Target, a Sel1 repeat family protein from Moraxella: MYNLAVAYFQGDGIQQNYQKAQAWYQKAADMGHASAKYNLGSMYFYGQGVAANQSHALALWQQAAKQGNAKAAHNIGVYYYKSNLEQNKAAAKQWFLVSCQLGLSDGCIKHDNFDKLTTN

Starting binder, a 123-residue nanobody: EVQLVESGGGVVQPGRSLRLSCAASGFTLSDYSMHWVRQAPGKGLEWIGNILVFNIKFYNPSLKSLVTISRDDSTNTLYLQMNSLRAEDTAIYYCARKRRSSPGLGIGNFDSWGKGTLVTVSS

Modelled complex:
């Protein structure tokens, strides 16, 4: 399920098809596959093969992060950081900490240097 | 100076519950992935689980129904709740701090350990 979704998404060995990639990622995500939730979240975030839905993307990334996907946690942090809303800065920093604690060095760097990150 | 001090061990009857504590000093617990590990007599280390910021937790699948990890940020104390204890749960129990930017689960990449607390499950 997951490998087939990746193949349709990339067009690797078969014709690229975002709608089929989404369908297979959804099946793998329903079976609990954390990387599928991460990739499916990105498809909803950017509207690839589905209508864009950033709220659904964030929910999928949160699920993936709670299953140990450090890149999903990092993407949530970036999302809140780029909003430029003051109430979202604390959330951004804490999601970078989650990414760091899951072992992604970029998450540690962003968390530790958060006050030096520029939004302007 | 980083210190981790476990307490709450002792002799307990099978089927009972026990809560272990790990008092941390020299750092803030929520800044790190904090872990519980145990070593039964004559055995290797066995990873129990961890806790992250937002109370995100992971457990060894073989122990998941037995244990709960929690953290009190106001006292900088990590806890391990163990239920329905069995003789095979007899071990020295350690709390450990995972090095930053390390893979998050299992044994390895710990930069600080407590001295451990012995739990003996005996009828």
């Amino acid at each position: 399920m997951y490998n087939l979704a990746v193949a349709y998404f990339q067009g690797d060995g078969i014709q690229q098809n975002y709608q089929k990639a989404q369908a297979w990622y959804q099946k793998a995500a329903d079976m609990g596959h954390a990387s599928a939730k991460y990739n499916l979240g990105s498809m909803y975030f950017y509207g690839q093969g589905v209508a864009a839905n950033q709220s659904h993307a964030l929910a999928l990334w949160q699920q993936a992060a709670k299953q140990g996907n450090a890149k999903a946690a990092h993407n949530i942090g970036v999302y809140y950081y780029k909003s430029n809303l003051e109430q979202n800065k604390a959330a951004a920093k804490q999601w970078f900490l989650v990414s760091c604690q899951l072992g992604l060095s970029d998450g540690c760097i962003k968390h530790d240097n958060f006050d030096k990150l520029t939004t302007n | 100076e980083v210190q981790l001090v476990e307490s709450g061990g002792g002799v307990v009857q099978p089927g009972r519950s026990l809560r272990l504590s790990c008092a941390a000093s020299g750092f803030t617990l929520s800044d790190y992935s904090m872990h519980w590990v145990r070593q039964a007599p004559g055995k290797g280390l066995e990873w129990i689980g961890n806790i992250l910021v937002f109370n995100i937790k992971f457990y060894n699948p073989s122990l998941k129904s037995l244990v709960t990890i929690s953290r009190d940020d106001s006292t900088n104390t990590l806890y391990l709740q163990m239920n329905s204890l069995r003789a095979e749960d007899t071990a020295i129990y350690y709390c450990a701090r995972k090095r930053r930017s390390s893979p998050g689960l299992g044994i390895g990449n710990f930069d600080s350990w407590g001295k451990g607390t012995l739990v003996t499950v005996s009828s």

The site is mostly helical, spanning target Ala65 to Gly68 and parts of Gln94 to Asp112. The binder's CDR2 loop lays Leu52, Val53, Phe54, Ile56 and Phe58 against it. In CDR1, the backbone of Ser30, Asp31 and Tyr32 hydrogen-bonds to target Gln101, while CDR3's Arg100 forms a salt bridge with target Asp112.

All structures and changes in binding here are computed, and none is confirmed by measurement. Numbering is sequential along each chain and follows no antibody scheme. Every edit is to the binder, and each mutant is made from and compared with the running best, initially the starting design.

## Mutant 1: position 52

Leu52, which rests against target Gln101 and Leu102, becomes Gln. The edit is predicted to hurt binding. No reliable pose emerges, but a polar amide is probably a poor partner for the target's leucine.

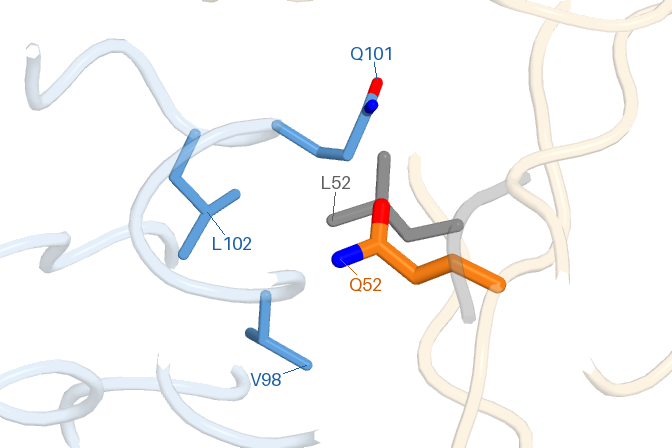
Leu52 to Gln, with the old side chain gray, the new one orange, and target Val98, Gln101 and Leu102 blue. These views use one predicted model apiece and draw its polar contacts as dashes; only those that persist from model to model count as bonds in the text.

## Mutant 2: position 102

Ser102, which has no consistent target contact, becomes Thr. Under this edit, predicted binding is essentially unaffected. Thr only grazes target Cys100, so its extra methyl likely buries little surface.

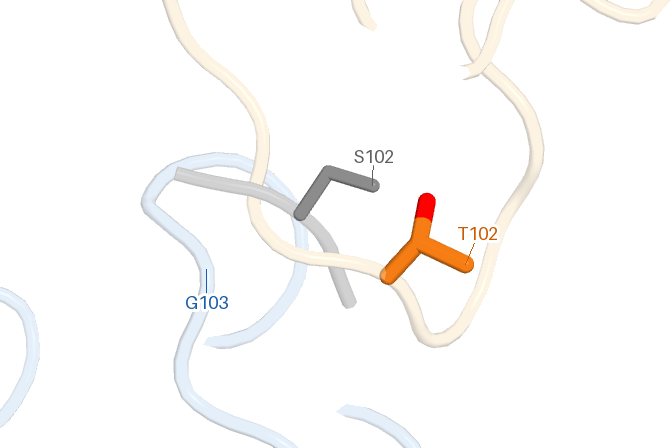
Ser102 to Thr, with target Gly103.

## Mutant 3: position 33

Ser33, which brushes target Gln101, becomes Asp. This makes predicted binding much weaker. The pose is uncertain, but a carboxylate so near the interface may lose water without gaining a compensating partner.

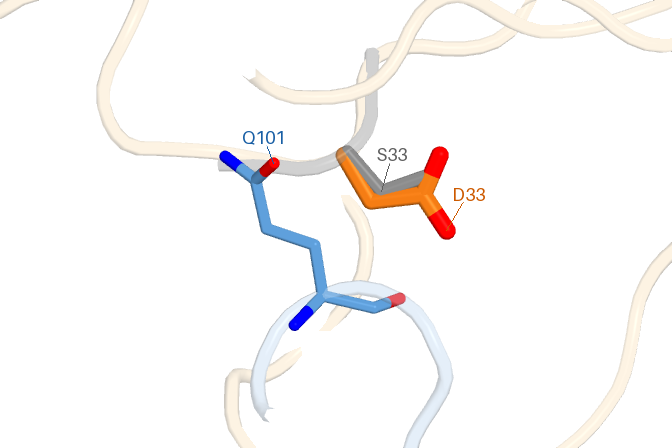
Ser33 to Asp, overlaid on the earlier pose, with target Gln101.

## Mutant 4: position 56

Ile56, lying against target Lys66 and Val98, becomes Met. The mutant is modelled as roughly equivalent to the running best. Met contacts target Trp95 and Val98, apparently trading one nonpolar contact for another.

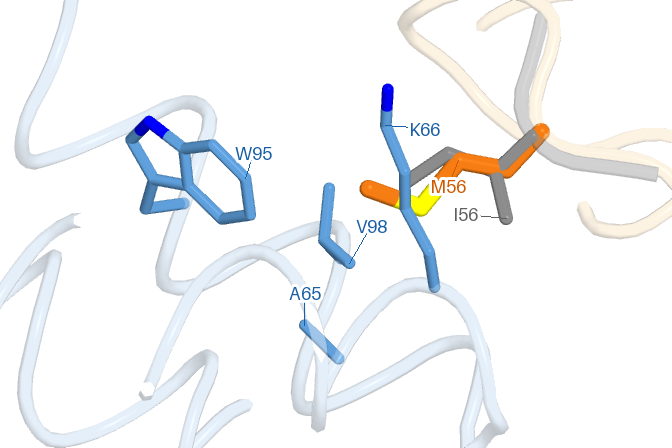
Ile56 to Met, with target Ala65, Lys66, Trp95 and Val98.

## Mutant 5: positions 30 and 58

Ser30 to Phe accompanies Phe58 to Tyr. Ser30's backbone bonds to target Gln101, and Phe58 covers target Lys66, Gln67, Gly68 and Leu102. This mutant is expected to bind far less avidly than the running best. It has no dependable pose. Either bulk at 30 or a buried hydroxyl at 58 could be responsible.

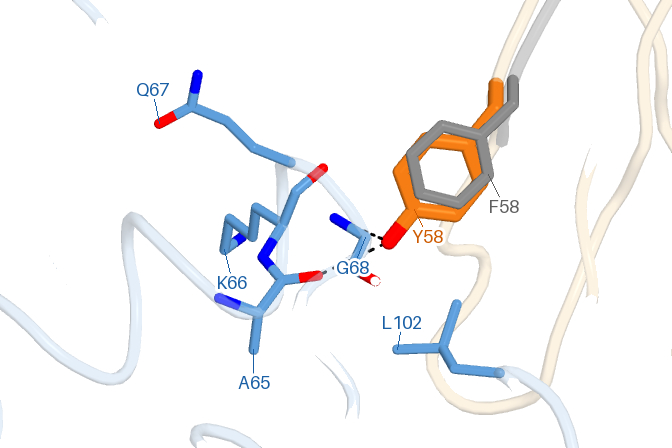
Phe58 to Tyr, with target Lys66, Gln67, Gly68 and Leu102.

## Mutant 6: positions 56 and 101

Ile56 to Thr comes with Ser101 to Arg. Ile56 meets target Lys66 and Val98, while Ser101 skims target Cys108. The pair is predicted to hurt binding badly. The binder cannot be placed reliably, and lost nonpolar surface at 56 and crowding at 101 are both plausible causes.

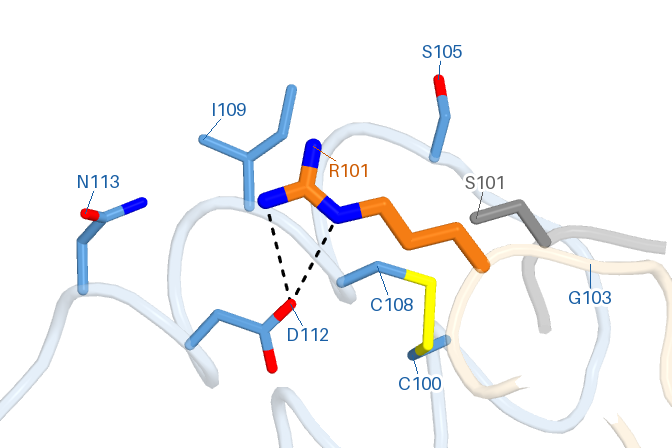
Ser101 to Arg, with target Cys100, Cys108 and Asp112.

## Mutant 7: positions 54 and 56

Phe54 to Tyr joins Ile56 to Asn. Phe54 sits on target Gln94, Trp95 and Val98, and Ile56 on target Lys66 and Val98. Under these edits, computed binding is far worse. No clear pose results. Both add polar groups around target Val98, which probably prefers hydrocarbon neighbors.

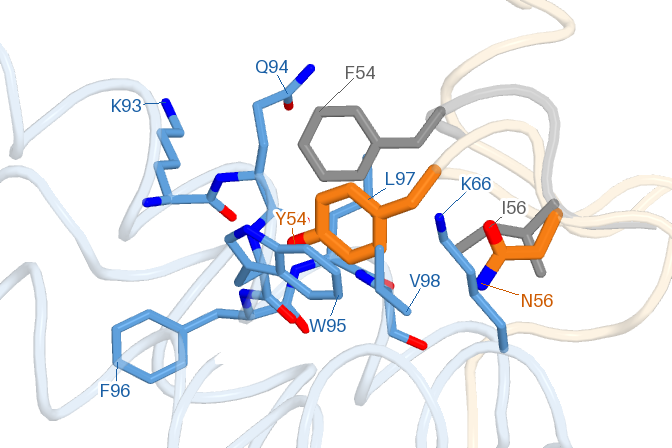
Phe54 to Tyr and Ile56 to Asn, overlaid on the earlier pose, with target Lys66, Gln94, Trp95 and Val98.

## Mutant 8: positions 54 and 58

Phe54 to Lys and Phe58 to Asn replace the rings that contact target Trp95 and Leu102, respectively. Together they make predicted binding much weaker. The pose is unresolved. Charged and polar side chains likely cannot replace the broad aromatic faces, though each edit's share is unknown.

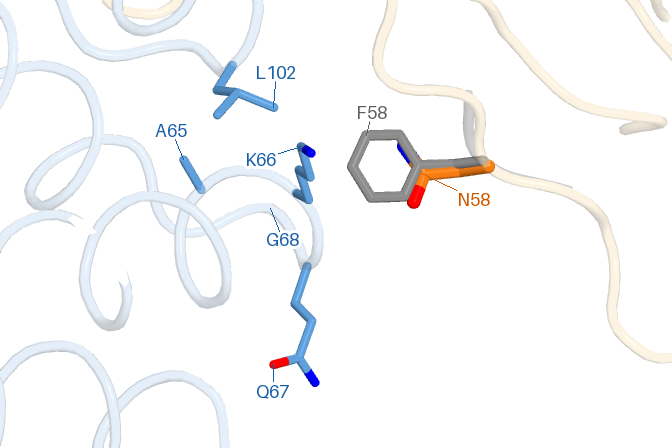
Phe58 to Asn, overlaid on the earlier pose, with target Lys66, Gln67, Gly68 and Leu102.

## Mutant 9: positions 52 and 58

Leu52 to Asn and Phe58 to Asp change two side chains that share target Leu102. The mutant is modelled as a severely compromised binder. It finds no settled pose, plausibly because that target leucine loses both nonpolar partners.

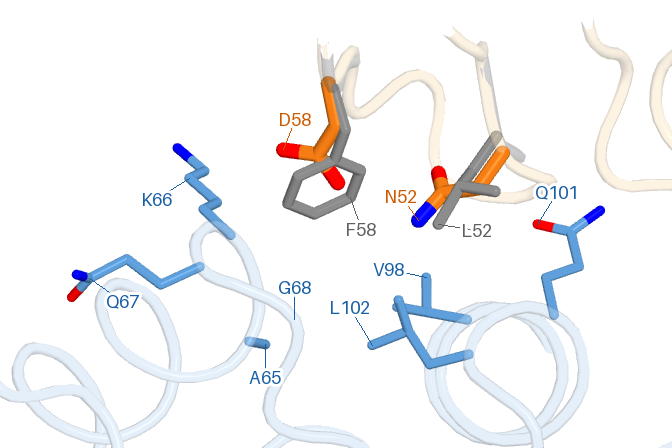
Leu52 to Asn and Phe58 to Asp, overlaid on the earlier pose, with target Lys66, Gln101 and Leu102.

## Mutant 10: position 30

Ser30, whose backbone bonds to target Gln101, becomes Leu. The mutant is expected to bind about as avidly as the running best. Leu grazes target Gln94 and Leu97, and the backbone bonds from binder positions 30 and 32 drop out. Those bonds may contribute little, or the new contacts may offset them.

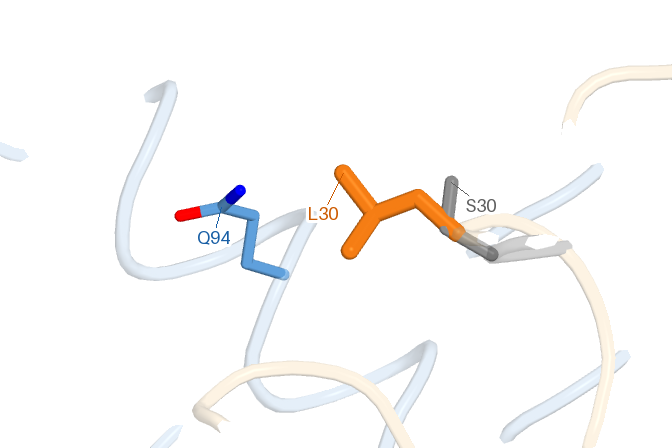
Ser30 to Leu, with target Gln94.

## Mutant 11: positions 52 and 53

Leu52 to Gln is paired with Val53 to Gly. Leu52 contacts target Gln101 and Leu102. Val53 contacts target Leu97, Val98 and Gln101, also bonding to the last through its backbone. The pair is predicted to hurt binding greatly. No pose is trustworthy, but the loss exceeds that with Gln52 alone, suggesting that glycine gives up packing or loosens the loop.

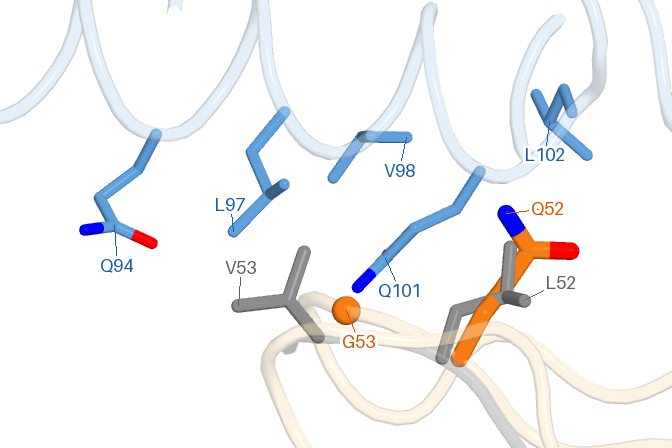
Leu52 to Gln and Val53 to Gly, with target Leu97, Val98, Gln101 and Leu102.

## Mutant 12: positions 32 and 52

Tyr32 to Thr accompanies Leu52 to Thr. Tyr32's backbone bonds to target Gln101, and Leu52 lies against target Gln101 and Leu102. Under these edits, modelled binding is far worse. The placement is uncertain. Thr may be too short and polar at 52, though losing the ring at 32 could also matter.

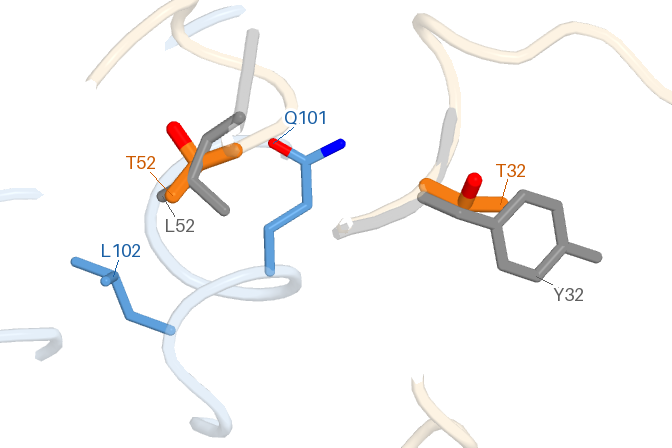
Tyr32 to Thr and Leu52 to Thr, overlaid on the earlier pose, with target Gln101 and Leu102.

## Mutant 13: position 32

Tyr32, with its backbone bond to target Gln101, becomes Phe. This makes predicted binding little different. Phe only brushes that glutamine, suggesting that neither the hydroxyl nor the bond is essential.

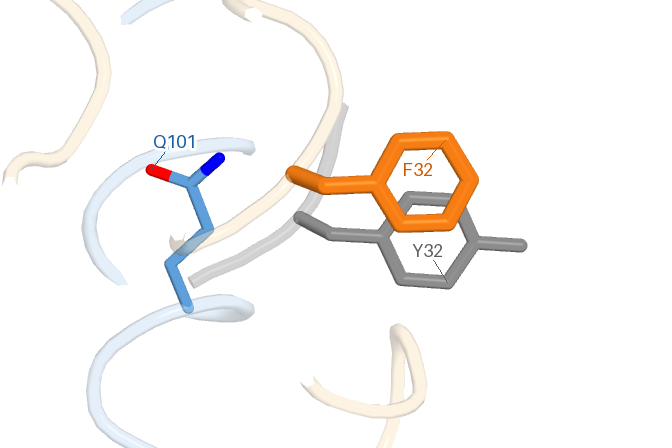
Tyr32 to Phe, with target Gln101.

## Mutant 14: position 56

Ile56, against target Lys66 and Val98, becomes Glu. The mutant is modelled as a much poorer binder. No convincing pose appears. Although Glu might pair with the lysine, burying charge beside the valine probably costs more.

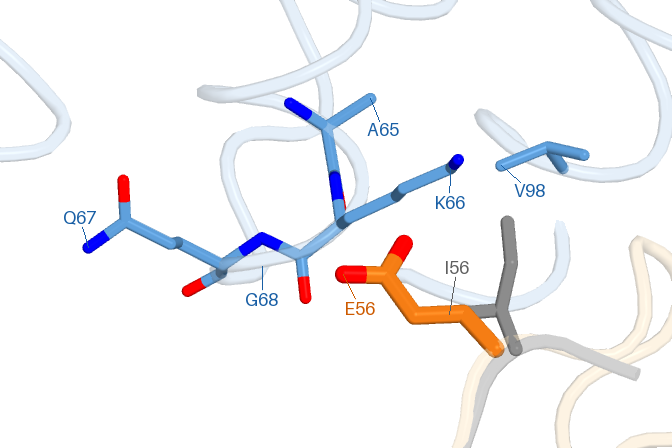
Ile56 to Glu, overlaid on the earlier pose, with target Lys66 and Val98.

## Mutant 15: position 104

Gly104, in faint contact with target Gln101 and Leu102, becomes Pro. The mutant is expected to bind far more avidly than the running best, and replaces it. Pro settles against target Leu102, and binder Arg100 gains packing against target Cys100. The ring likely adds nonpolar surface while stiffening CDR3 in a suitable shape.

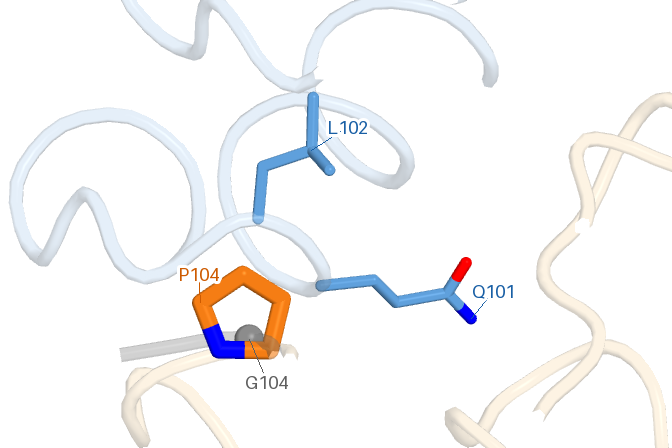
Gly104 to Pro, with target Gln101 and Leu102.

## Mutant 16: position 53

With Pro104 in place, Val53, which contacts target Leu97, Val98 and Gln101, becomes Leu. The edit is predicted to help binding and is carried forward. Leu lies against target Gln94, Leu97 and Val98 and keeps the backbone bond to target Gln101. Its longer reach along the helix seems to outweigh binder Ile56 losing contact with target Val98.

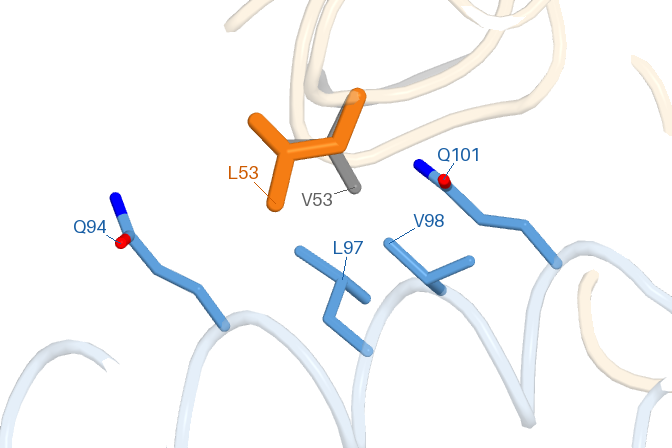
Val53 to Leu, with target Gln94, Leu97, Val98 and Gln101.

## Mutant 17: positions 56 and 101

Ile56 to Phe comes with Ser101 to Gly. Ile56 now rests only on target Lys66, while Ser101 skims target Cys100, Gly103, Leu104, Ser105 and Cys108. Under these edits, predicted binding is better, and both are kept. Phe spans target Ala65, Lys66, Trp95 and Val98, and Gly forms a backbone-to-backbone hydrogen bond with target Cys100. Broader packing, a closer backbone approach or both may explain the gain.

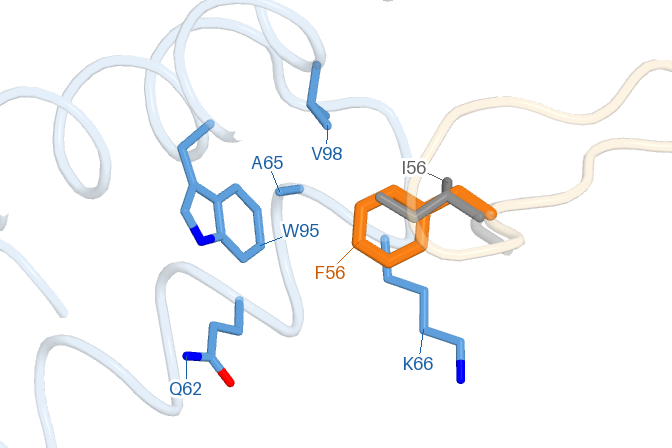
Ile56 to Phe, with target Ala65, Lys66, Trp95 and Val98.

## The resulting design

The overall best carries Val53 to Leu, Ile56 to Phe, Ser101 to Gly and Gly104 to Pro. It is predicted to bind far better than the start, with a confidently modelled interface.

Final sequence: EVQLVESGGGVVQPGRSLRLSCAASGFTLSDYSMHWVRQAPGKGLEWIGNILLFNFKFYNPSLKSLVTISRDDSTNTLYLQMNSLRAEDTAIYYCARKRRGSPPLGIGNFDSWGKGTLVTVSS

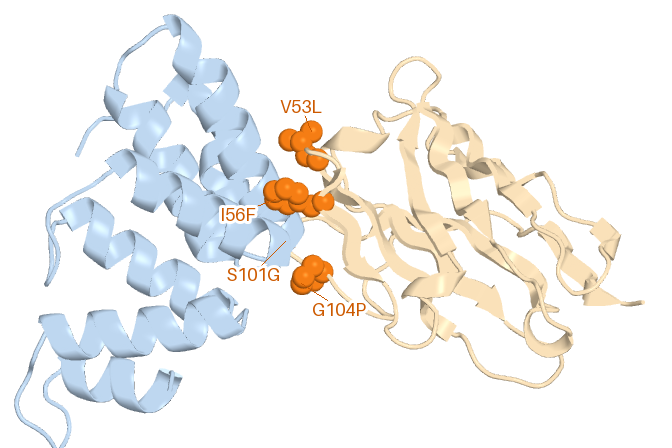
The final complex, with the target pale blue, the binder pale orange and side chains that differ from the start as orange spheres.

## What this target wants

The predictions favor a hydrophobic CDR2 face over target Trp95, Leu97, Val98 and Leu102, extending to Lys66. That means leucines at binder positions 52 and 53, phenylalanines at 54 and 58, and a sizeable nonpolar residue at 56, where Ile and Met are comparable and Phe appears in the best design.

In CDR3, they favor Pro104 against target Leu102. The best design also has Gly101, never tested alone, and the unedited Arg100, which reaches target Cys100, His111 and Asp112. CDR1 meets target Gln101 mainly through its backbone and tolerates Leu30 or Phe32.

The predictions disfavor Gln at binder position 52 and acidic residues at 33 or 56. Every mutant that adds polarity at 54 or 58, even a hydroxyl, also has much weaker predicted binding, although that evidence comes only from paired edits.